# Reshaping a nanobody against a DUF551 protein

The starting design is a nanobody (VHH) that sits against strands and loops of a DUF551 domain-containing protein from Aggregatibacter actinomycetemcomitans, using both its CDR loops and its framework. All structures and binding outcomes here are computational estimates, not measurements.

Target: MAKNNGWIKCSDRLPENWSEVLFAIKTSESESGWLIRTGSYFDDGLEFCSFDGVQFEGVTHWKPLPKPPIDYLL

Starting binder: EVQLVESGGGLVQPGGSLTLSCAASGFTISDAIMAWYRQAPGKKRELVAFIRDDGSTGYMDSVKGRFTISRDNAKNSVYLQMNSLRAEDTAVYYCAAYDRETKKESWGQGTLVTVSS

Here is the predicted structure of the unmutated complex.
């Protein structure tokens, strides 16, 4: 079972450049207390950006995107 | 051999416009993430804009509303339209590509943009 549900602290390790990830920001604006988005990580500027190009500050956690479904191959 | 060749750089006055072009060869850009980076003298390289294979784009804050990245898959090329140029935009601009299947980055050699009166 993955530690911390597979979430990685940015303070421990950042994604590789160009990585596509889930990323999380602590917020009081949601019921869970977290804002979670999909996007890209860029090490030379924007850092975490949603796929539609919105840059997010305050990201504390990330994890790799899950692999796509494979059941259509069966 | 993968190549990215930038062109369109030059000297321009503040408030002016330039269009940068990046011609790709040795791979097809249609499935790649394409980007423009820049590096000013004595500064770290920084990402300026990116465009994904689905056409979605992102920009650094200081260029939003002034710069537009676009792609033309038929010409295997990417463009950066730069308007309302400022002295702080002076840099060498690099085209970059990320192929999601091979996970390889490719880089051009750069084109110089100088914004000066």
């Amino acid at each position: 079972m993955a530690k911390n549900n597979g979430w990685i602290k940015c303070s421990d390790r950042l994604p590789e450049n160009w990585s596509e990830v889930l990323f999380a920001i602590k917020t009081s604006e949601s019921e869970s207390g977290w804002l979670i988005r999909t996007g890209s990580y860029f090490d030379d500027g924007l850092e975490f950006c949603s796929f539609d190009g919105v840059q997010f500050e305050g990201v504390t956690h990330w994890k790799p995107l899950p692999k796509p479904p494979i059941d259509y191959l069966l | 051999e993968v190549q990215l060749v930038e062109s369109g750089g030059g000297l321009v006055q503040p408030g002016g416009s330039l269009t940068l072009s990046c011609a790709a060869s040795g791979f097809t850009i249609s499935d790649a993430i394409m980007a423009w980076y820049r590096q000013a003298p004595g500064k770290k390289r920084e990402l300026v804009a990116f465009i994904r294979d689905d056409g979605s784009t992102g920009y650094m804050d200081s260029v939003k509303g002034r710069f537009t990245i676009s792609r033309d898959n038929a010409k295997n090329s990417v463009y950066l339209q730069m308007n309302s140029l400022r002295a702080e935009d002076t840099a060498v601009y690099y085209c970059a590509a990320y192929d999601r299947e091979t996970k390889k980055e490719s880089w051009g050699q750069g084109t110089l943009v100088t914004v000066s009166s």

Numbering runs sequentially along each chain, without an antibody scheme.

Binder Ile33, Ala35, Tyr37, Ala96, Tyr98 and Glu105 surround target Trp18, while binder Leu47 and Phe50 cover target Phe42 and Leu46. Salt bridges join binder Arg52 and Arg100 to target Glu20, and binder Arg45 to target Asp44. This design is the first reference; any mutant that improves on the reference replaces it.

## T57H, Y98S, R100H, E105H

Do T57H, Y98S, R100H and E105H leave affinity intact? No, predicted affinity drops, and the mutant cannot be placed reliably. Binder Thr57 only grazes the target, so the likelier costs are reduced cover for target Trp18 and the lost Arg100 salt bridge to target Glu20.

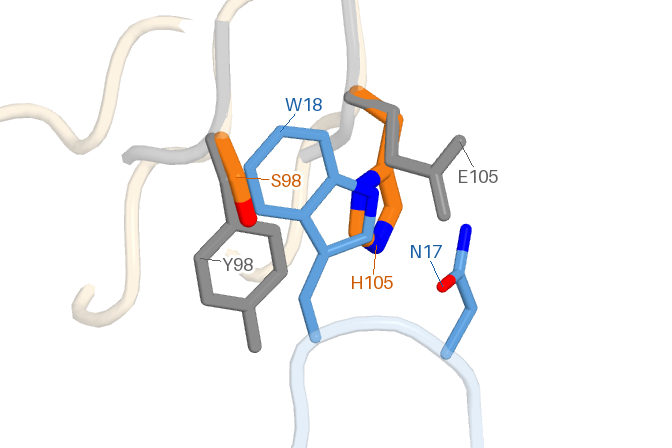
E105H and Y98S are overlaid on the reference pose near target Asn17 and Trp18, with old side chains gray, new ones orange and target residues blue. Each close-up shows one of several predicted models, with close polar atoms joined by dashes; the description keeps to bonds found in a majority of the models.

## I33H, R52F, S56G, R100P

How should I33H, R52F, S56G and R100P rank against the reference? Above it in predicted binding, so all four carry forward.

Binder His33 keeps isoleucine's contact with target Trp18 and adds a hydrogen bond to target Glu20. Binder Phe52 lies against target Ser40, Phe42 and Phe51. The salt bridges disappear, as does binder Ser56's hydrogen bond to the target backbone. At target Trp18, binder Tyr37 switches from packing to hydrogen bonding, and binder Ala96 loses contact. Aromatic packing and a new partner for Glu20 plausibly outweigh the losses, though no substitution can take sole credit.

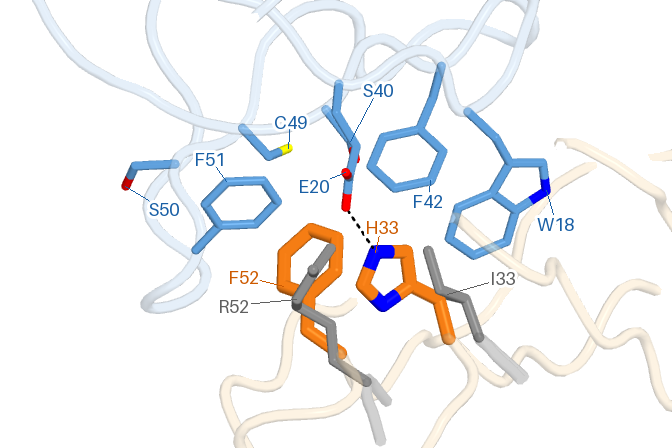
R52F and I33H are shown with target Trp18, Glu20, Phe42 and Phe51.

## F52V, G56Y

Do F52V and G56Y help or hurt? They hurt predicted binding badly, leaving no dependable bound structure. Valine is probably too short to replace binder Phe52 against target Phe42 and Phe51, while tyrosine may crowd the spot where binder Gly56 skims target Phe51 and Asp52.

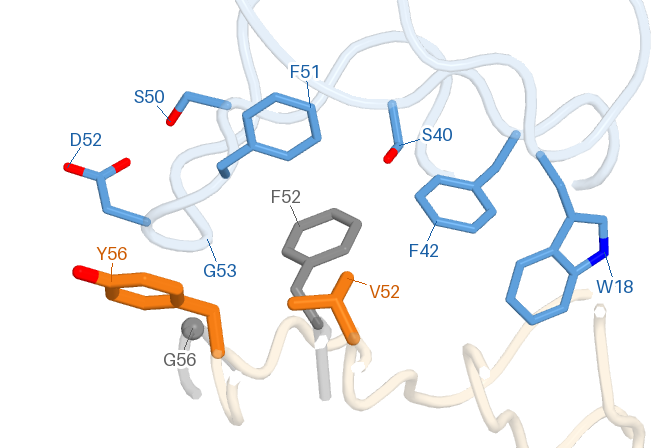
F52V and G56Y are shown with target Phe42, Phe51 and Asp52.

## F52M, Y98K

Do F52M and Y98K cost us anything? Yes, much predicted binding is lost, and the new contacts are uncertain. Flexible chains replace the rings resting on target Phe42, Phe51 and Trp18, and may fit these flat side chains less well.

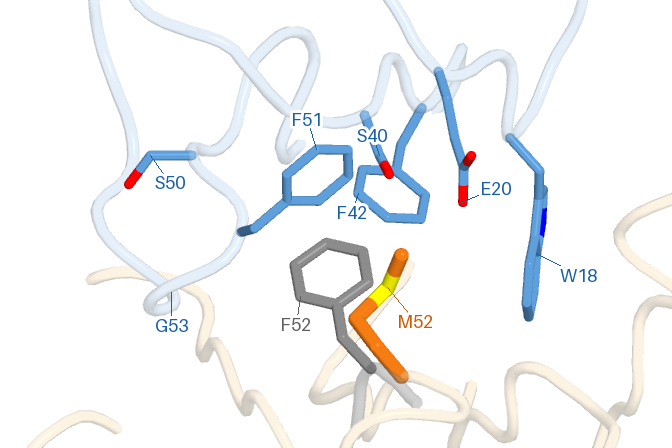
F52M is shown with target Ser40, Phe42 and Phe51.

## D54S, G56L

Are D54S and G56L a gain or a loss? Seemingly a large loss in computed binding. Binder Asp54 and Gly56 only brush target Phe51, and the mutant has no trustworthy placement, so contacts explain little. The loop may need glycine's small size or backbone freedom.

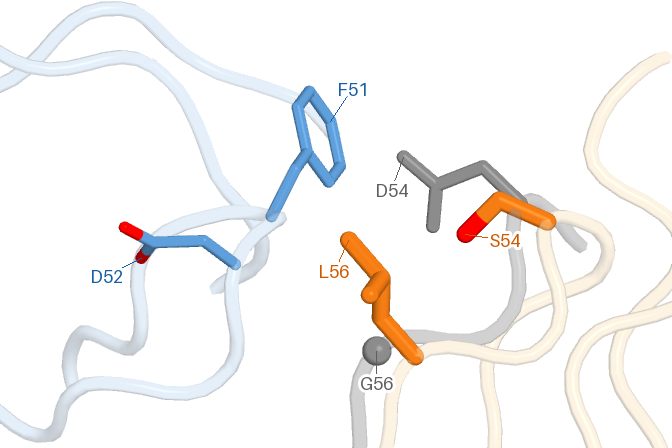
G56L and D54S are shown with target Phe51 and Asp52.

## H33F, E105D

Would H33F and E105D disrupt binding? Yes, severely in the prediction, which settles on no clear arrangement. Phenylalanine cannot supply binder His33's hydrogen bond to target Glu20, and aspartate may fall short of target Trp18, which binder Glu105 reaches.

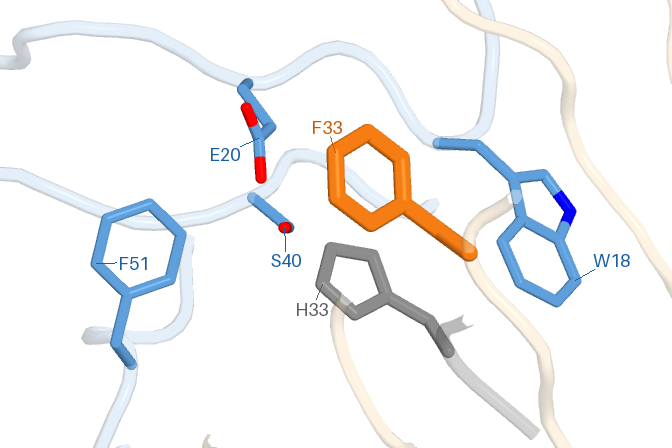
H33F is shown with target Trp18 and Glu20.

## F50Y, G56N

Do F50Y and G56N leave affinity intact? No, predicted affinity falls steeply, and the binder's position becomes unclear. Binder Phe50 fits against target Phe42, Leu46, Cys49 and Gly53, a largely nonpolar patch where an added hydroxyl might lack a partner. Asparagine may also crowd the space glycine leaves open.

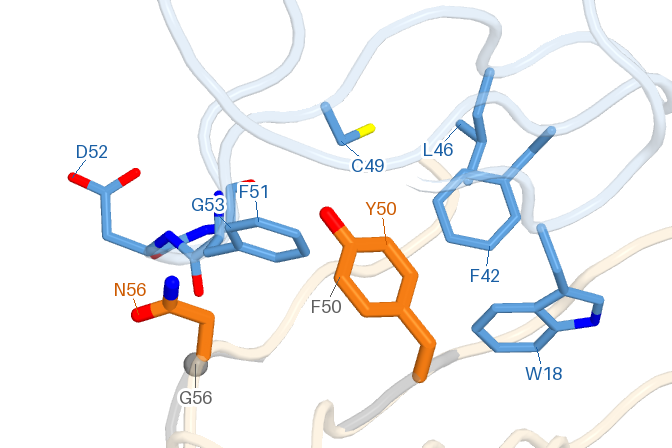
F50Y and G56N are overlaid on the reference pose near target Phe42, Leu46, Phe51 and Asp52.

## F50S, F52Y, D54W, G56R

Where do F50S, F52Y, D54W and G56R rank? Far below the reference in predicted binding, with no convincing complex. Serine removes the ring covering target Phe42 and Leu46, while the other substitutions add bulk near target Phe51. Either change could be responsible.

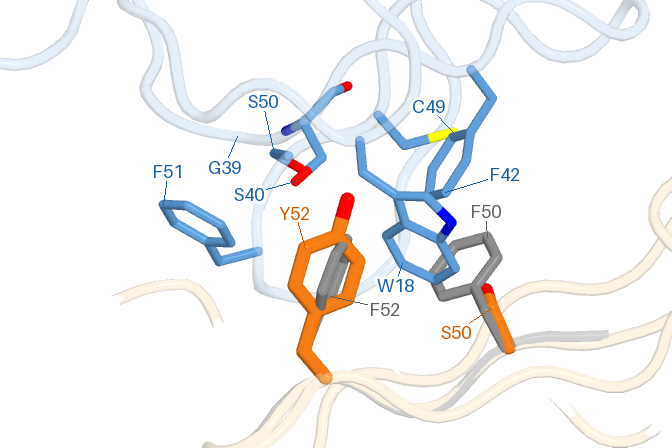
F52Y and F50S are overlaid on the reference pose near target Phe42, Cys49 and Phe51.

## Y98W, E105D

Do Y98W and E105D help or hurt? They hurt modelled binding greatly, leaving the new contacts unresolved. Binder Tyr98 and Glu105 both lean on target Trp18, so enlarging one and shortening the other may spoil the fit around its ring.

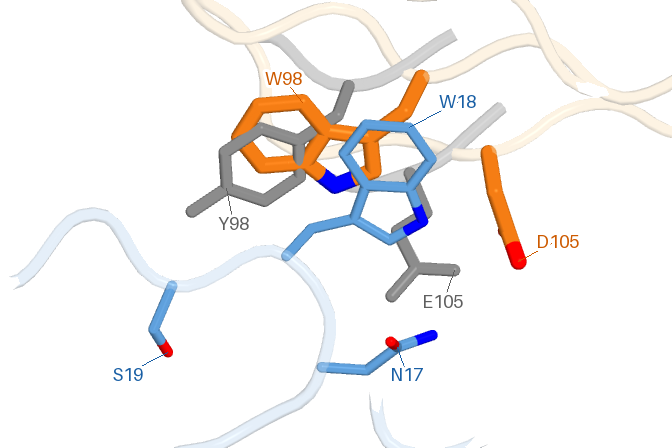
Y98W and E105D are shown with target Asn17, Trp18 and Ser19.

## H33R, F52L

Do H33R and F52L cost any binding? Yes, the predicted loss is large, and the mutant cannot be positioned with confidence. Arginine could in principle pair with target Glu20, but may fit beside target Trp18 less neatly than histidine. Leucine gives up the aromatic face presented to target Phe42 and Phe51.

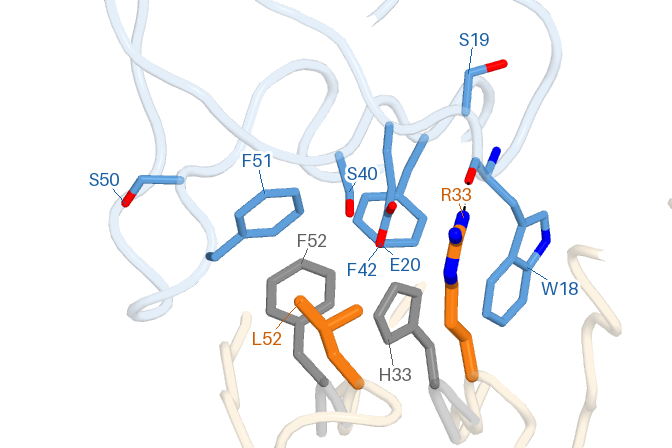
H33R and F52L are shown with target Trp18, Glu20, Phe42 and Phe51.

## F50I, G58F, Y59M

Are F50I, G58F and Y59M a gain or a loss? Seemingly a gain in predicted binding, and all three join the reference.

Where binder Gly58 hardly reaches target Gly53, Phe58 covers target Leu46, Cys49, Gly53 and Gln55, much of binder Phe50's former patch. The smaller Ile50 keeps target Phe42 and picks up target Trp18. Binder Met59 loses tyrosine's faint contact with target Leu46.

Nearby, binder His33 gains target Phe51, and binder Phe52 trades target Ser40 for Cys49. Binder Asp53 comes close to target Glu20, a possible repulsion that the broader nonpolar coverage may outweigh.

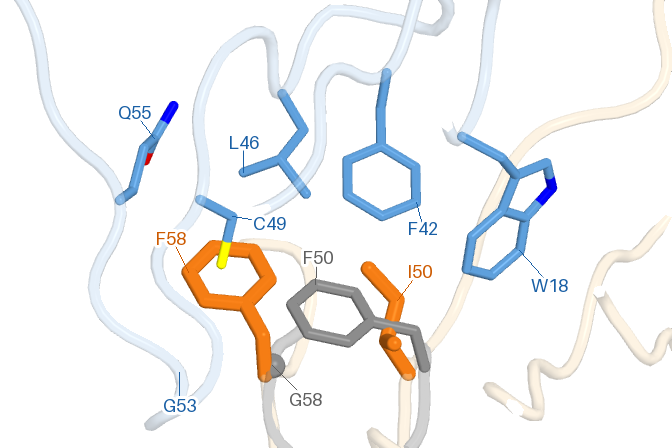
F50I and G58F are shown with target Trp18, Phe42, Leu46, Cys49, Gly53 and Gln55.

## H33R, F52Q, G56R

Would H33R, F52Q and G56R disrupt binding? Yes, heavily by prediction, and no reliable placement emerges. Flexible polar chains replace the rings touching target Trp18, Phe42 and Phe51, probably weakening the packing, and arginine may be too large for binder position 56.

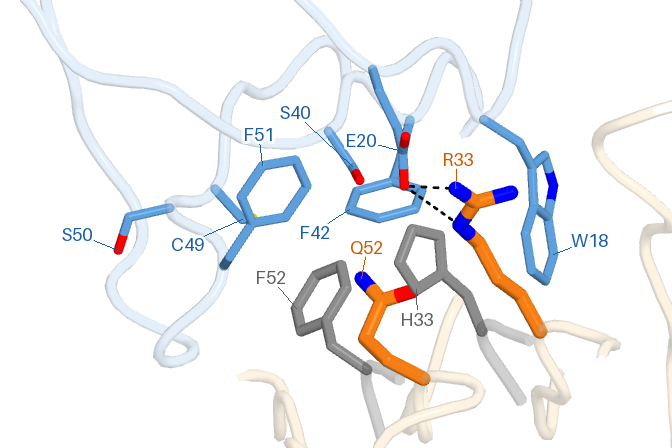
H33R and F52Q are shown with target Trp18, Glu20, Phe42 and Phe51.

## I50V, G56Y

Does affinity stay intact with I50V and G56Y? No, computed affinity drops sharply, and the bound geometry is uncertain. Trimming binder Ile50 may open a gap beside target Trp18 and Phe42, while tyrosine again adds bulk near target Phe51 and Asp52.

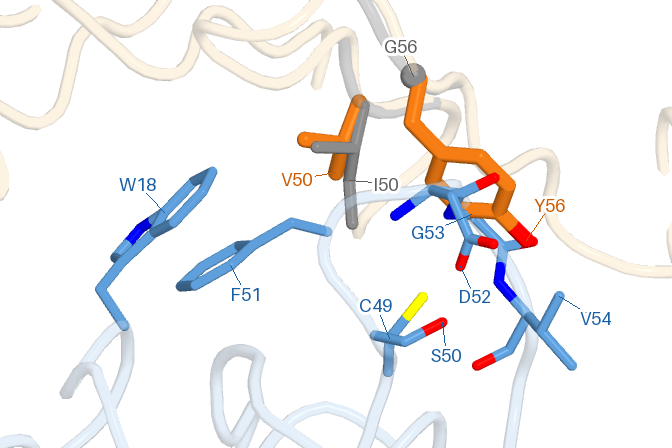
G56Y and I50V are overlaid on the reference pose near target Trp18, Phe51 and Asp52.

## I29V, D54G

How should I29V and D54G rank? Above the reference in predicted binding, so both carry forward. The contacts do not explain why: binder position 29 has no steady contact before or after, and Gly54 loses aspartate's light touch on target Phe51. Glycine might relax the loop or ease repulsion from this acidic site.

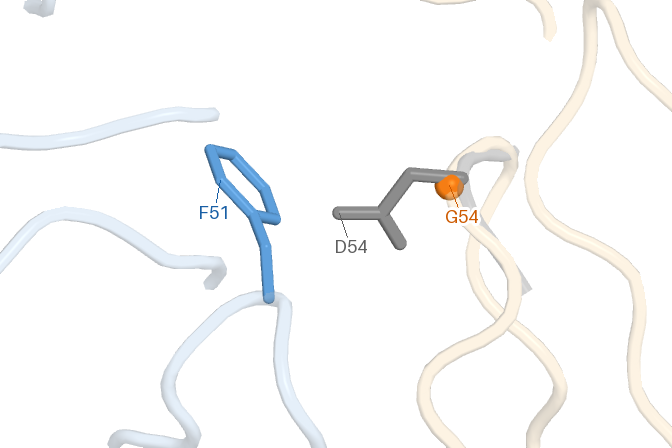
D54G is shown with target Phe51.

## F52W, P100A

Do F52W and P100A help or hurt? Neither; predicted binding is about level, and the reference stays. Binder Trp52 keeps phenylalanine's contacts with target Phe42, Cys49 and Phe51, reaches target Gly53 and hydrogen bonds to target Ser40. Binder Ala100 rests on target Glu20, as proline does in the reference. Binder His33 loses target Phe51, so gains and losses may cancel.

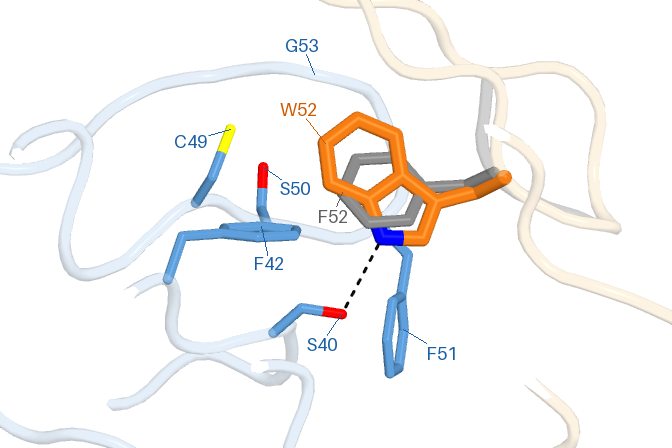
F52W is shown with target Ser40, Phe42, Cys49, Phe51 and Gly53.

## F52M, F58E, E105M

Do F52M, F58E and E105M cost us anything? Yes, a great deal of predicted binding, with no well-defined complex remaining. Two rings leave the patch around target Cys49, and glutamate brings a charge toward target Leu46, both probably unfavorable. Methionine's effect beside target Trp18 cannot be separated out.

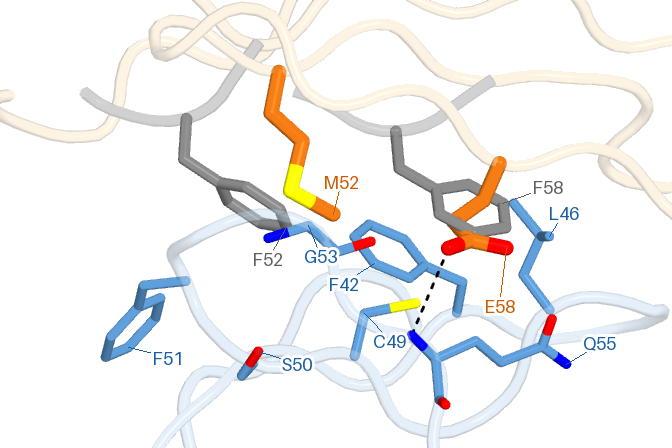
F52M and F58E are shown with target Phe42, Leu46, Cys49 and Phe51.

## What this target wants

The best design carries I29V, I33H, F50I, R52F, D54G, S56G, G58F, Y59M and R100P. Its predicted binding is far better than the starting design's, with moderate confidence in the modelled interface.

Final binder: EVQLVESGGGLVQPGGSLTLSCAASGFTVSDAHMAWYRQAPGKKRELVAIIFDGGGTFMMDSVKGRFTISRDNAKNSVYLQMNSLRAEDTAVYYCAAYDPETKKESWGQGTLVTVSS

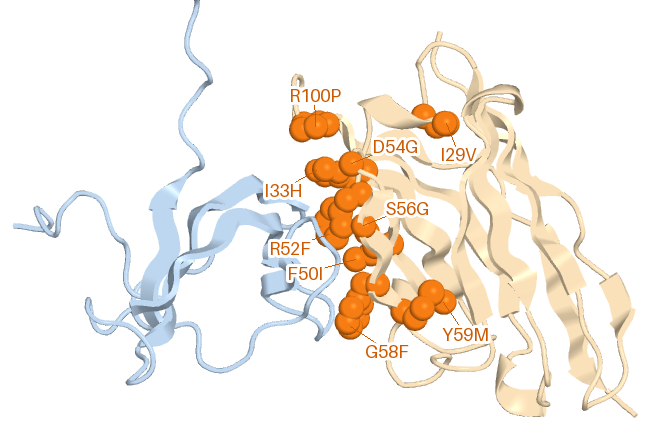
The final complex shows the target in pale blue, the binder in pale orange and the substituted side chains as orange spheres.

The predictions favor enclosing target Trp18 with binder His33, small Ala35, branched Ile50, aromatic Tyr98 and long Glu105, plus a hydrogen bond from binder Tyr37. Histidine seems to suit position 33 because it also hydrogen bonds to target Glu20; the original salt bridges appear dispensable.

They also favor nonpolar cover over target Phe42, Leu46, Cys49 and Phe51. This comes from binder Leu47, Met60, Ile50 paired with Phe58, and a ring at position 52, either phenylalanine or, alongside P100A, tryptophan.

The predictions disfavor replacing binder Gly56 with bulkier residues, exchanging Phe52 for an aliphatic or polar side chain, charging position 58, and disturbing His33, Tyr98 or Glu105. Every mutant combines substitutions, so each of these preferences remains an inference.